# Tuning a helical minibinder against a Paracoccaceae monooxygenase

The target was a monooxygenase from Paracoccaceae, or possibly one domain of it. Its site combined a helical face, a stretch of strand and the loop between them.

Target sequence: MNSPHFAGVLAKPVKAFVYAEMQVSVPFENAPWRDRNPVLKTQPGLLAKTWLSGLRTNTLGGFYAFDSVETAWAYALDVVPKTAIAVQAAPYTRVFNASQSEEANRYSNSPYFD

The binder had 65 residues, forming two helices joined by a loop.

Starting sequence: SKLQQLKIKKRIQQIQLPQVYEYLEELKYSGLDKKTEKKVKKMIKKAIEEKKKEIRETQEEIDKQ

Here is the predicted structure of the unmutated complex.
């Protein structure tokens, strides 16, 4: 039996990821995702964001898929630091190449590669 | 207070600056093609200079308090 493919697959192939987290005093129910998600729809190259909530640490995070290494770095270098100042927390940020891990992720059925 | 908020902003900017320098070092091991690596290196170097400018500007605002 073939399952239908999910509507909402990424509009373009993923080429890079950004992981960012911030130690804030705000639990996720008070996180400003309702205000931020519309802005993120206009972020150059952003294909998807997965919001992350830390267990017992009040950590707000995100895992971002970008259509290029350049747009991922632009986000990490410009947007993340400005957000960190606004929330008065230093971020932890890493940028990852998605192309180099494509085979591994397809084997593991990552939705970012189907 | 305004002064306290500016000092916190400056502290965060000061924490961020070495993080941007660290990106430059990490880029050496990124596995990127040469053209893309050169492009990202330029972006990181620009971000370093911009962060230095931000720290100076925040300090100037502190000095006016």
């Amino acid at each position: 039996m073939n399952s239908p493919h999910f509507a909402g697959v990424l509009a373009k192939p993923v080429k890079a990821f950004v992981y960012a987290e911030m130690q804030v005093s705000v639990p996720f129910e008070n996180a400003p995702w309702r205000d931020r998600n519309p802005v993120l729809k206009t972020q150059p190259g952003l294909l998807a964001k997965t919001w992350l909530s830390g267990l017992r640490t009040n950590t707000l995070g995100g895992f971002y898929a970008f259509d290029s290494v350049e747009t991922a770095w632009a986000y990490a270098l410009d947007v993340v630091p400005k957000t960190a100042i606004a929330v008065q927390a230093a971020p932890y940020t890493r940028v990852f190449n998605a192309s180099q891990s494509e085979e591994a992720n397809r084997y593991s059925n990552s939705p970012y590669f189907d | 207070s305004k002064l306290q908020q500016l000092k916190i902003k400056k502290r965060i900017q000061q924490i961020q600056l070495p993080q941007v320098y660290e990106y430059l070092e990490e880029l050496k091991y990124s596995g990127l093609d040469k053209k893309t690596e050169k492009k990202v290196k330029k972006m990181i170097k620009k971000a370093i200079e911009e962060k230095k400018k931000e720290i100076r500007e925040t300090q100037e605002e502190i000095d006016k308090q």

All structures and binding outcomes here were computed, and none came from an assay. Each round applied swaps to the template, meaning the best design so far. Swaps always refer to the binder, while residues numbered above 65 belong to the target.

## The two helices

Round 1 carried E26Q and I44V, and the binder was predicted to bind less readily. Neutral Q26 lost the salt bridge to target R94, whereas V44 still lay against W73 and L77. The missing charge seemed the likelier cause, though neither swap was tested alone.

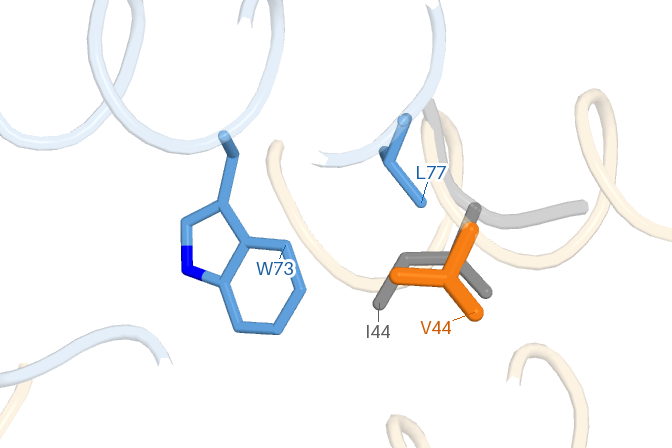
I44V beside target W73 and L77, with the old side chain gray, the new one orange and target residues blue. Dashes in these pictures mark polar contacts in a single prediction; the discussion ignores those that don't recur across predictions.

Round 2, Q16K with M43I, gave a far worse predicted binder. Q16 had hydrogen-bonded to the backbone of target P81, and M43 had spanned W73, A74 and L77. The variant could not be placed reliably, leaving no new contacts to interpret.

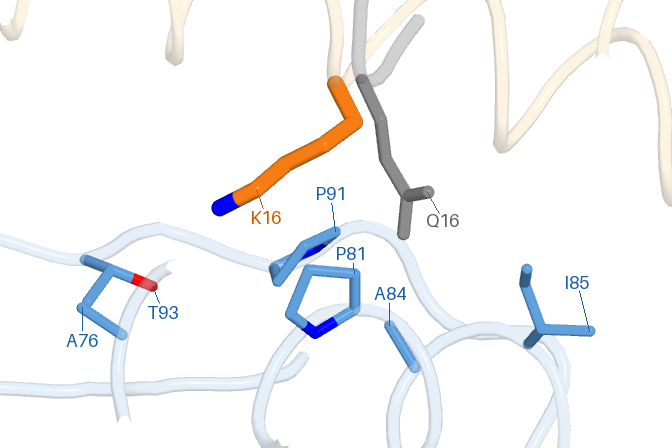
Q16K near target P81, A84, I85 and P91.

With K9Y, E22G and E26T in round 3, the binder was modelled to bind more loosely. Y9 rested on target I85 as lysine had, G22 gave up a marginal contact, and T26 lost the R94 salt bridge. That loss, or glycine's poor helix propensity, may have outweighed a new bond from binder Y23 to the T93 backbone.

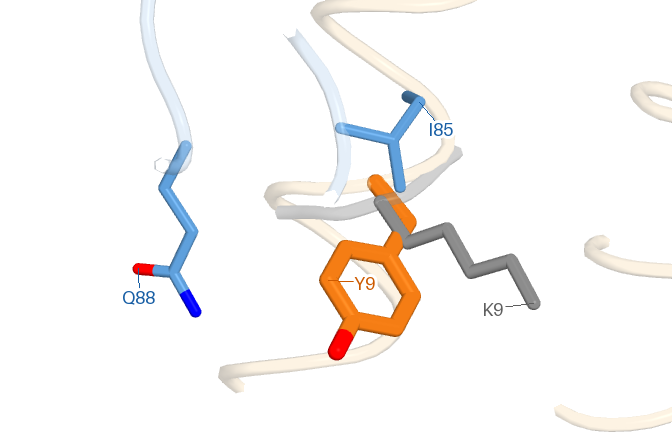
K9Y with target I85 and Q88.

Round 4 put K9W, T36H and V40L on the binder, and predicted affinity fell far below the template's. The original residues had touched target I85, V69 and W73, respectively. All three replacements were larger, so crowding was plausible, but no dependable complex emerged to show it.

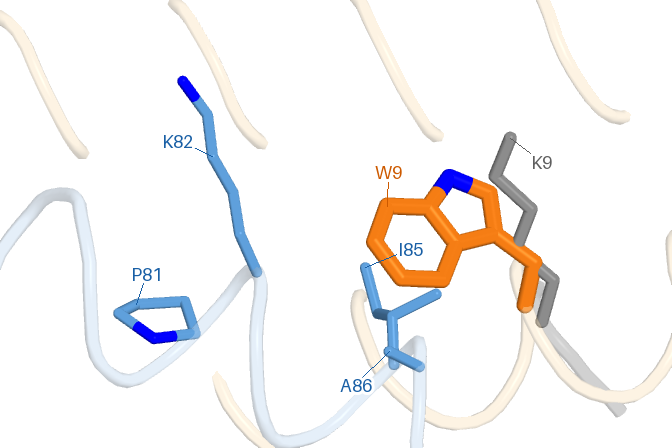
K9W laid onto the earlier design's pose, near target P81, K82, I85 and A86.

Round 5 brought E26D and L32I, and the binder was expected to bind less readily. D26 kept the salt bridge to target R94, and I32 kept leucine's contact with V69, so the contacts did not explain the decline.

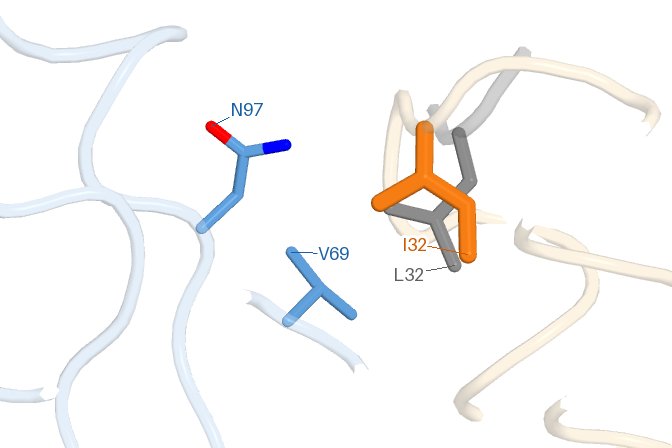
L32I beside target V69 and N97.

Round 6, combining Y23Q, V40I and A47E, gave a worse computed binder. Q23 retained target W73 but lost L77, while I40 added V69 and E70 to its W73 contact. E47 put a carboxylate where alanine had met the hydrophobic L77, probably an unfavorable pairing.

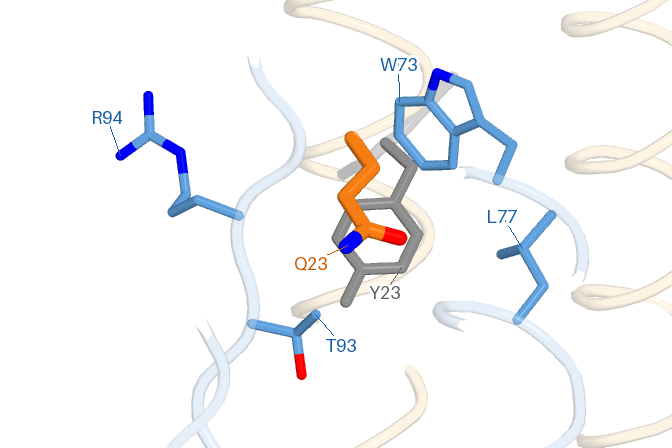
Y23Q among target W73, L77, T93 and R94.

With I8T and E22S in round 7, the binder was predicted to bind about as before. T8 only grazed target Q88, where isoleucine had packed, and S22 lost a faint contact with R94. Neither contact appeared to matter much, and the template stayed unchanged.

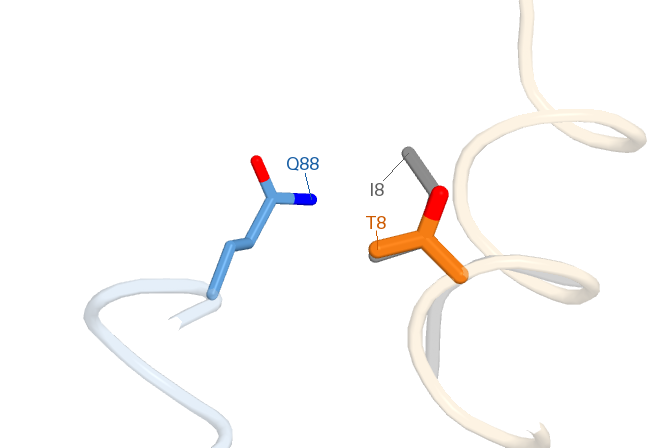
I8T next to target Q88.

Round 8 introduced M43L and A47Y, and computed affinity dropped sharply. Both original residues had leaned on target L77, with methionine also reaching W73 and A74. A branched leucine and a bulky ring may have fitted poorly there, but the modelled placement was too uncertain to tell.

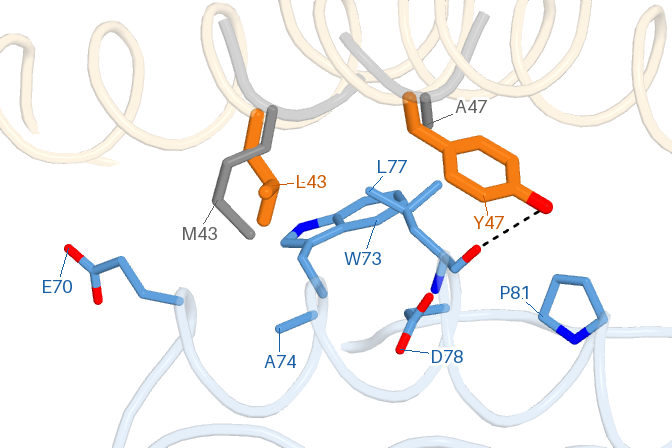
M43L and A47Y facing target W73, A74, L77 and D78.

## The binder's loop and the W73 patch

Round 9 carried Q19V, L32W and I44W, and the binder was predicted to bind far less readily. Valine could not reproduce glutamine's side-chain hydrogen bond to the target P91 backbone. The tryptophans replaced smaller residues, L32 against V69 and I44 against W73 and L77. Without a trustworthy complex, overpacking remained only a guess.

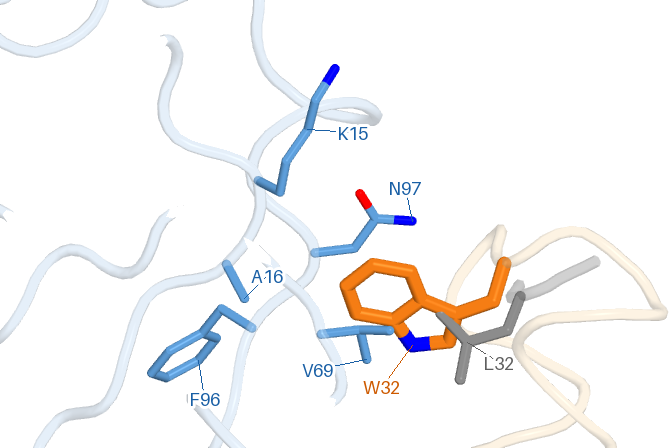
L32W near target V69, F96 and N97.

Round 10, Y23N with S30Q, gave a better predicted binder and a new template. S30 had merely brushed target Q100, but Q30 hydrogen-bonded to the V95 backbone and used its own backbone to bond with N97. Binder Y29 gained a backbone bond to Q100, and L32 reached N97. This anchoring plausibly outweighed the loss of position 23's L77 contact and the E26 salt bridge.

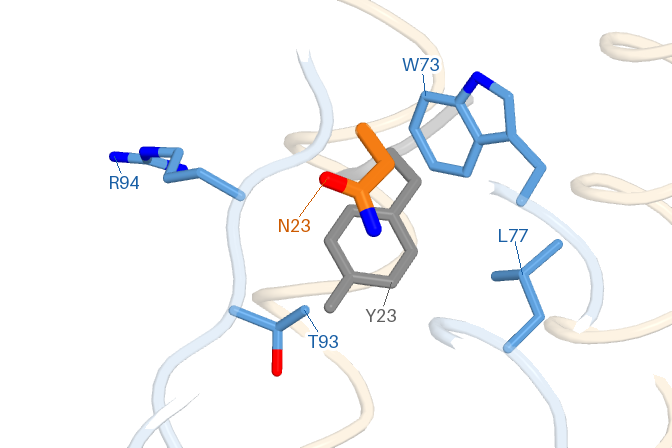
Y23N among target W73, L77, T93 and R94.

With L32F and V40K in round 11, the binder was modelled to bind much more loosely. L32 had sat against target V69 and N97, and V40 against W73. No credible binding mode remained, perhaps because burying lysine's charge was costly or phenylalanine was too large.

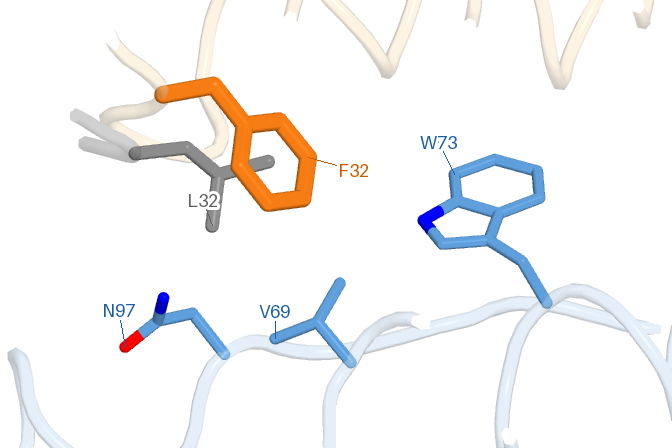
L32F beside target V69, W73 and N97.

Round 12 introduced N23Y and M43K, and predicted affinity roughly matched that of the template, which was retained. Y23 regained target L77, and binder L27 and Q30 picked up W73, but K43 surrendered nearly all of methionine's packing. Helix 2 also lost contacts at T36, K39 and A47, so gains and losses may have cancelled.

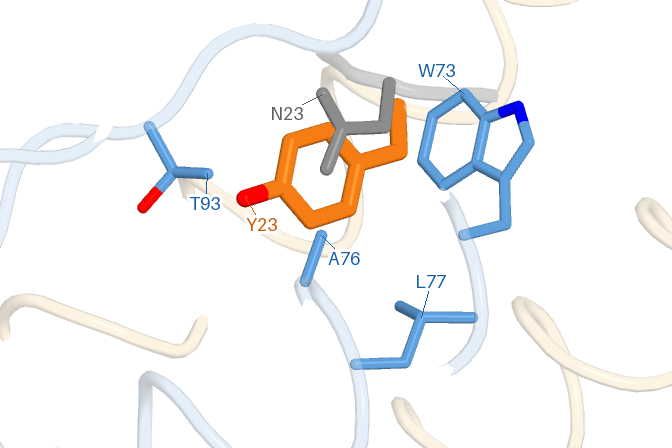
N23Y with target W73, A76, L77 and T93.

Round 13 carried N23H and T36V, and the binder was expected to bind more readily, so both entered the template. H23 still met target W73, and V36 still met V69. A ring may have suited tryptophan better than an amide, and trading threonine's hydroxyl for a methyl may have suited V69. Binder E26 also gained packing on W73 and R94 and a bond to the V95 backbone, although Y29 lost its Q100 bond.

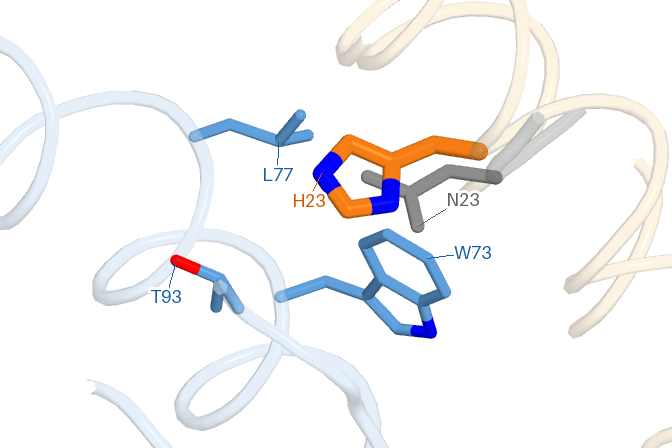
N23H beside target W73, L77 and T93.

## The target's strand and nearby prolines

Round 14, E26I with Q30K, gave a far worse computed binder. I26 lost all of glutamate's steady contacts. K30 kept the bond to the target V95 backbone but lost those that Q30 made in this template to W73, N97 and Q100. Binder L27, L32 and M43 shed contacts too, suggesting that the whole region had loosened.

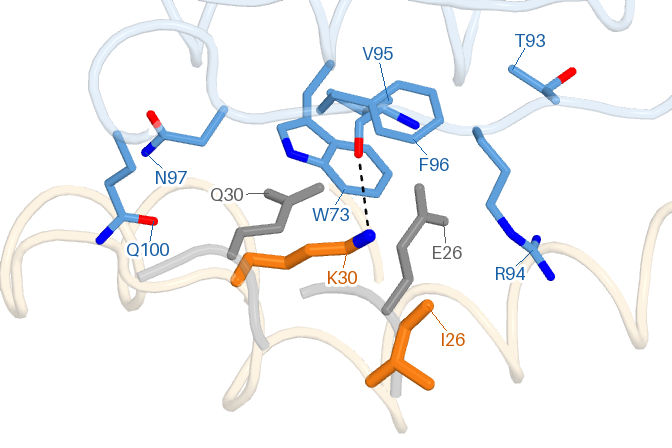
Q30K and E26I near target W73, R94, V95, N97 and Q100.

With E26K, V36P and I44L in round 15, the binder was predicted to bind far more loosely. L44 preserved packing on target W73 and L77, but K26 disengaged, possibly repelled by R94. P36 left V69 and only skimmed E70, and proline may also have distorted helix 2.

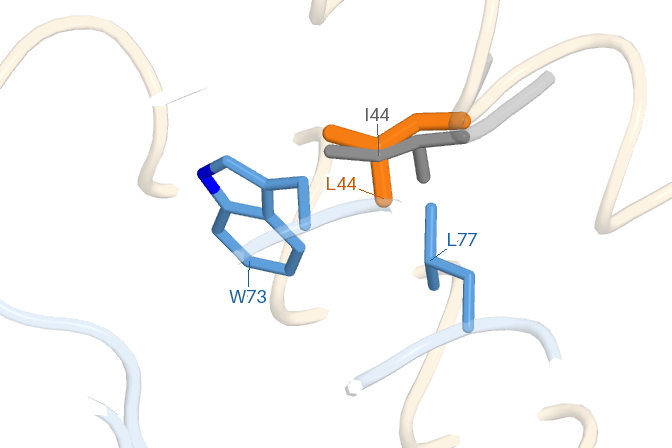
I44L against target W73 and L77.

Round 16 put Q16L, V20N and Y29H on the binder, and predicted affinity rose, making this the template. L16 gave up the hydrogen bond to target P81 but still packed against P81 and P91, whose nonpolar rings plausibly suited leucine. H29 gained a backbone bond to Q100, while N20, like valine, hardly reached L77. Binder Q5 lost a bond to Q88 and E26 lost its packing. No single swap could be credited.

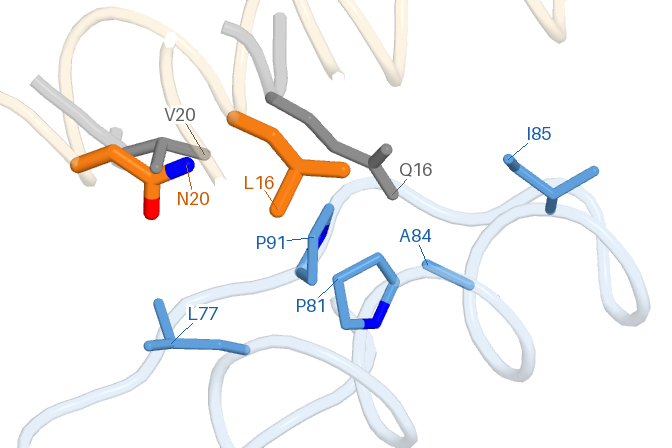
Q16L and V20N near target L77, P81 and P91.

Round 17 brought Q30D and G31Y, and the binder was modelled to bind far less readily. D30 lost the bonds to target V95 and N97, Y31 made only glancing contact with N97, and binder H29 lost its Q100 bond. Aspartate may have been too short, or the loop may have needed glycine's flexibility. The returning E26 salt bridge to R94 did not compensate.

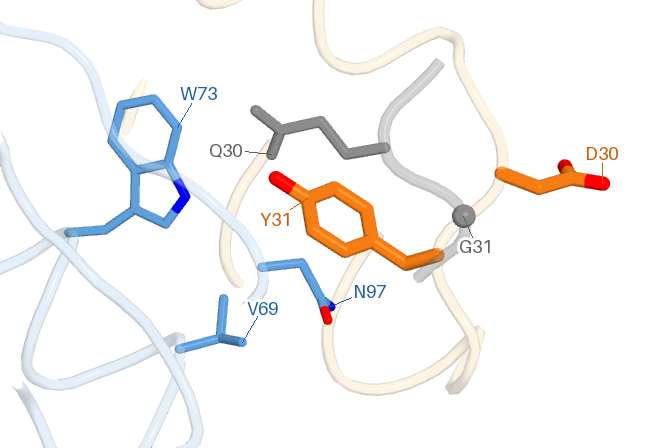
Q30D and G31Y near target V69, W73 and N97, with the old binder laid onto the new pose.

Round 18, Q19Y with H23Y, gave a far worse predicted binder. Y19 exchanged the hydrogen bond to the target P91 backbone for packing on Y92. Y23 kept W73 and added L77 and a bond to the T93 backbone. Since tyrosine had been accommodated at position 23 earlier, suspicion fell on Q19Y, though it was never isolated.

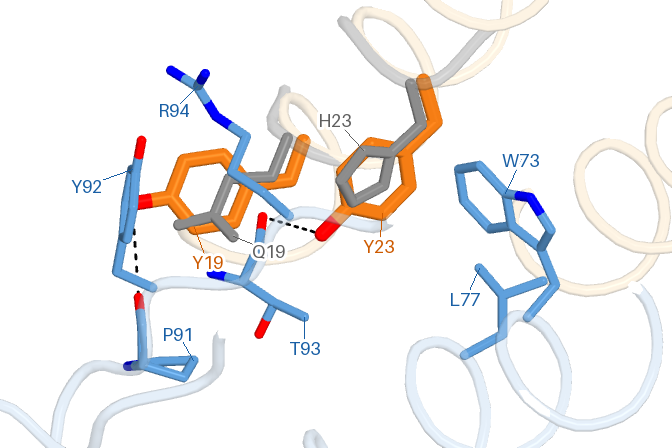
H23Y and Q19Y with target W73, L77, P91, Y92 and T93.

## The whole interface

The best design came from round 16 and carried Q16L, V20N, Y23H, Y29H, S30Q and T36V relative to the start. It was predicted to bind far better than the starting design, with a confidently modelled interface.

Final sequence: SKLQQLKIKKRIQQILLPQNYEHLEELKHQGLDKKVEKKVKKMIKKAIEEKKKEIRETQEEIDKQ

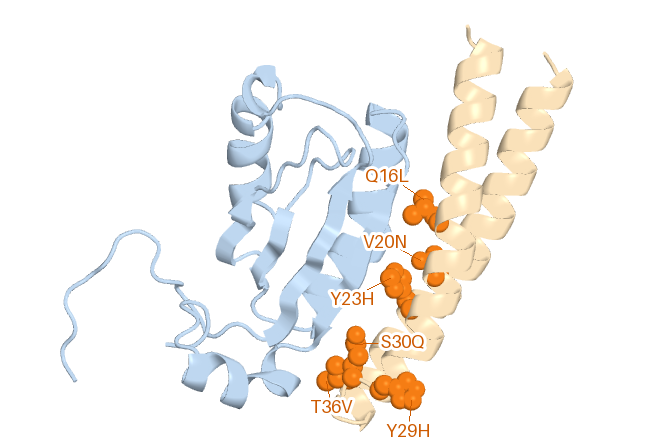
The final complex, with the target pale blue, the binder pale orange and side chains that differ from the start as orange spheres.

The predictions favored moderately sized, mostly nonpolar side chains over the target's helical face: binder I12 on A84 and I85, L16 on the prolines, L32 and V36 on V69, and a small A47 on L77. Target W73 was the hub, surrounded by binder H23, V40, M43 and I44. Along the strand, they favored hydrogen-bonding glutamines, with Q19 reaching P91 and Q30 reaching V95 and N97.

They disfavored variants with aromatics at binder positions 19, 31, 32 or 47, charges at 16, 30, 40 or 47, or proline at 36. Every variant that replaced E26 also fared worse, although the final design lacked its salt bridge. Because swaps always came in groups, these preferences remained inferences about individual positions.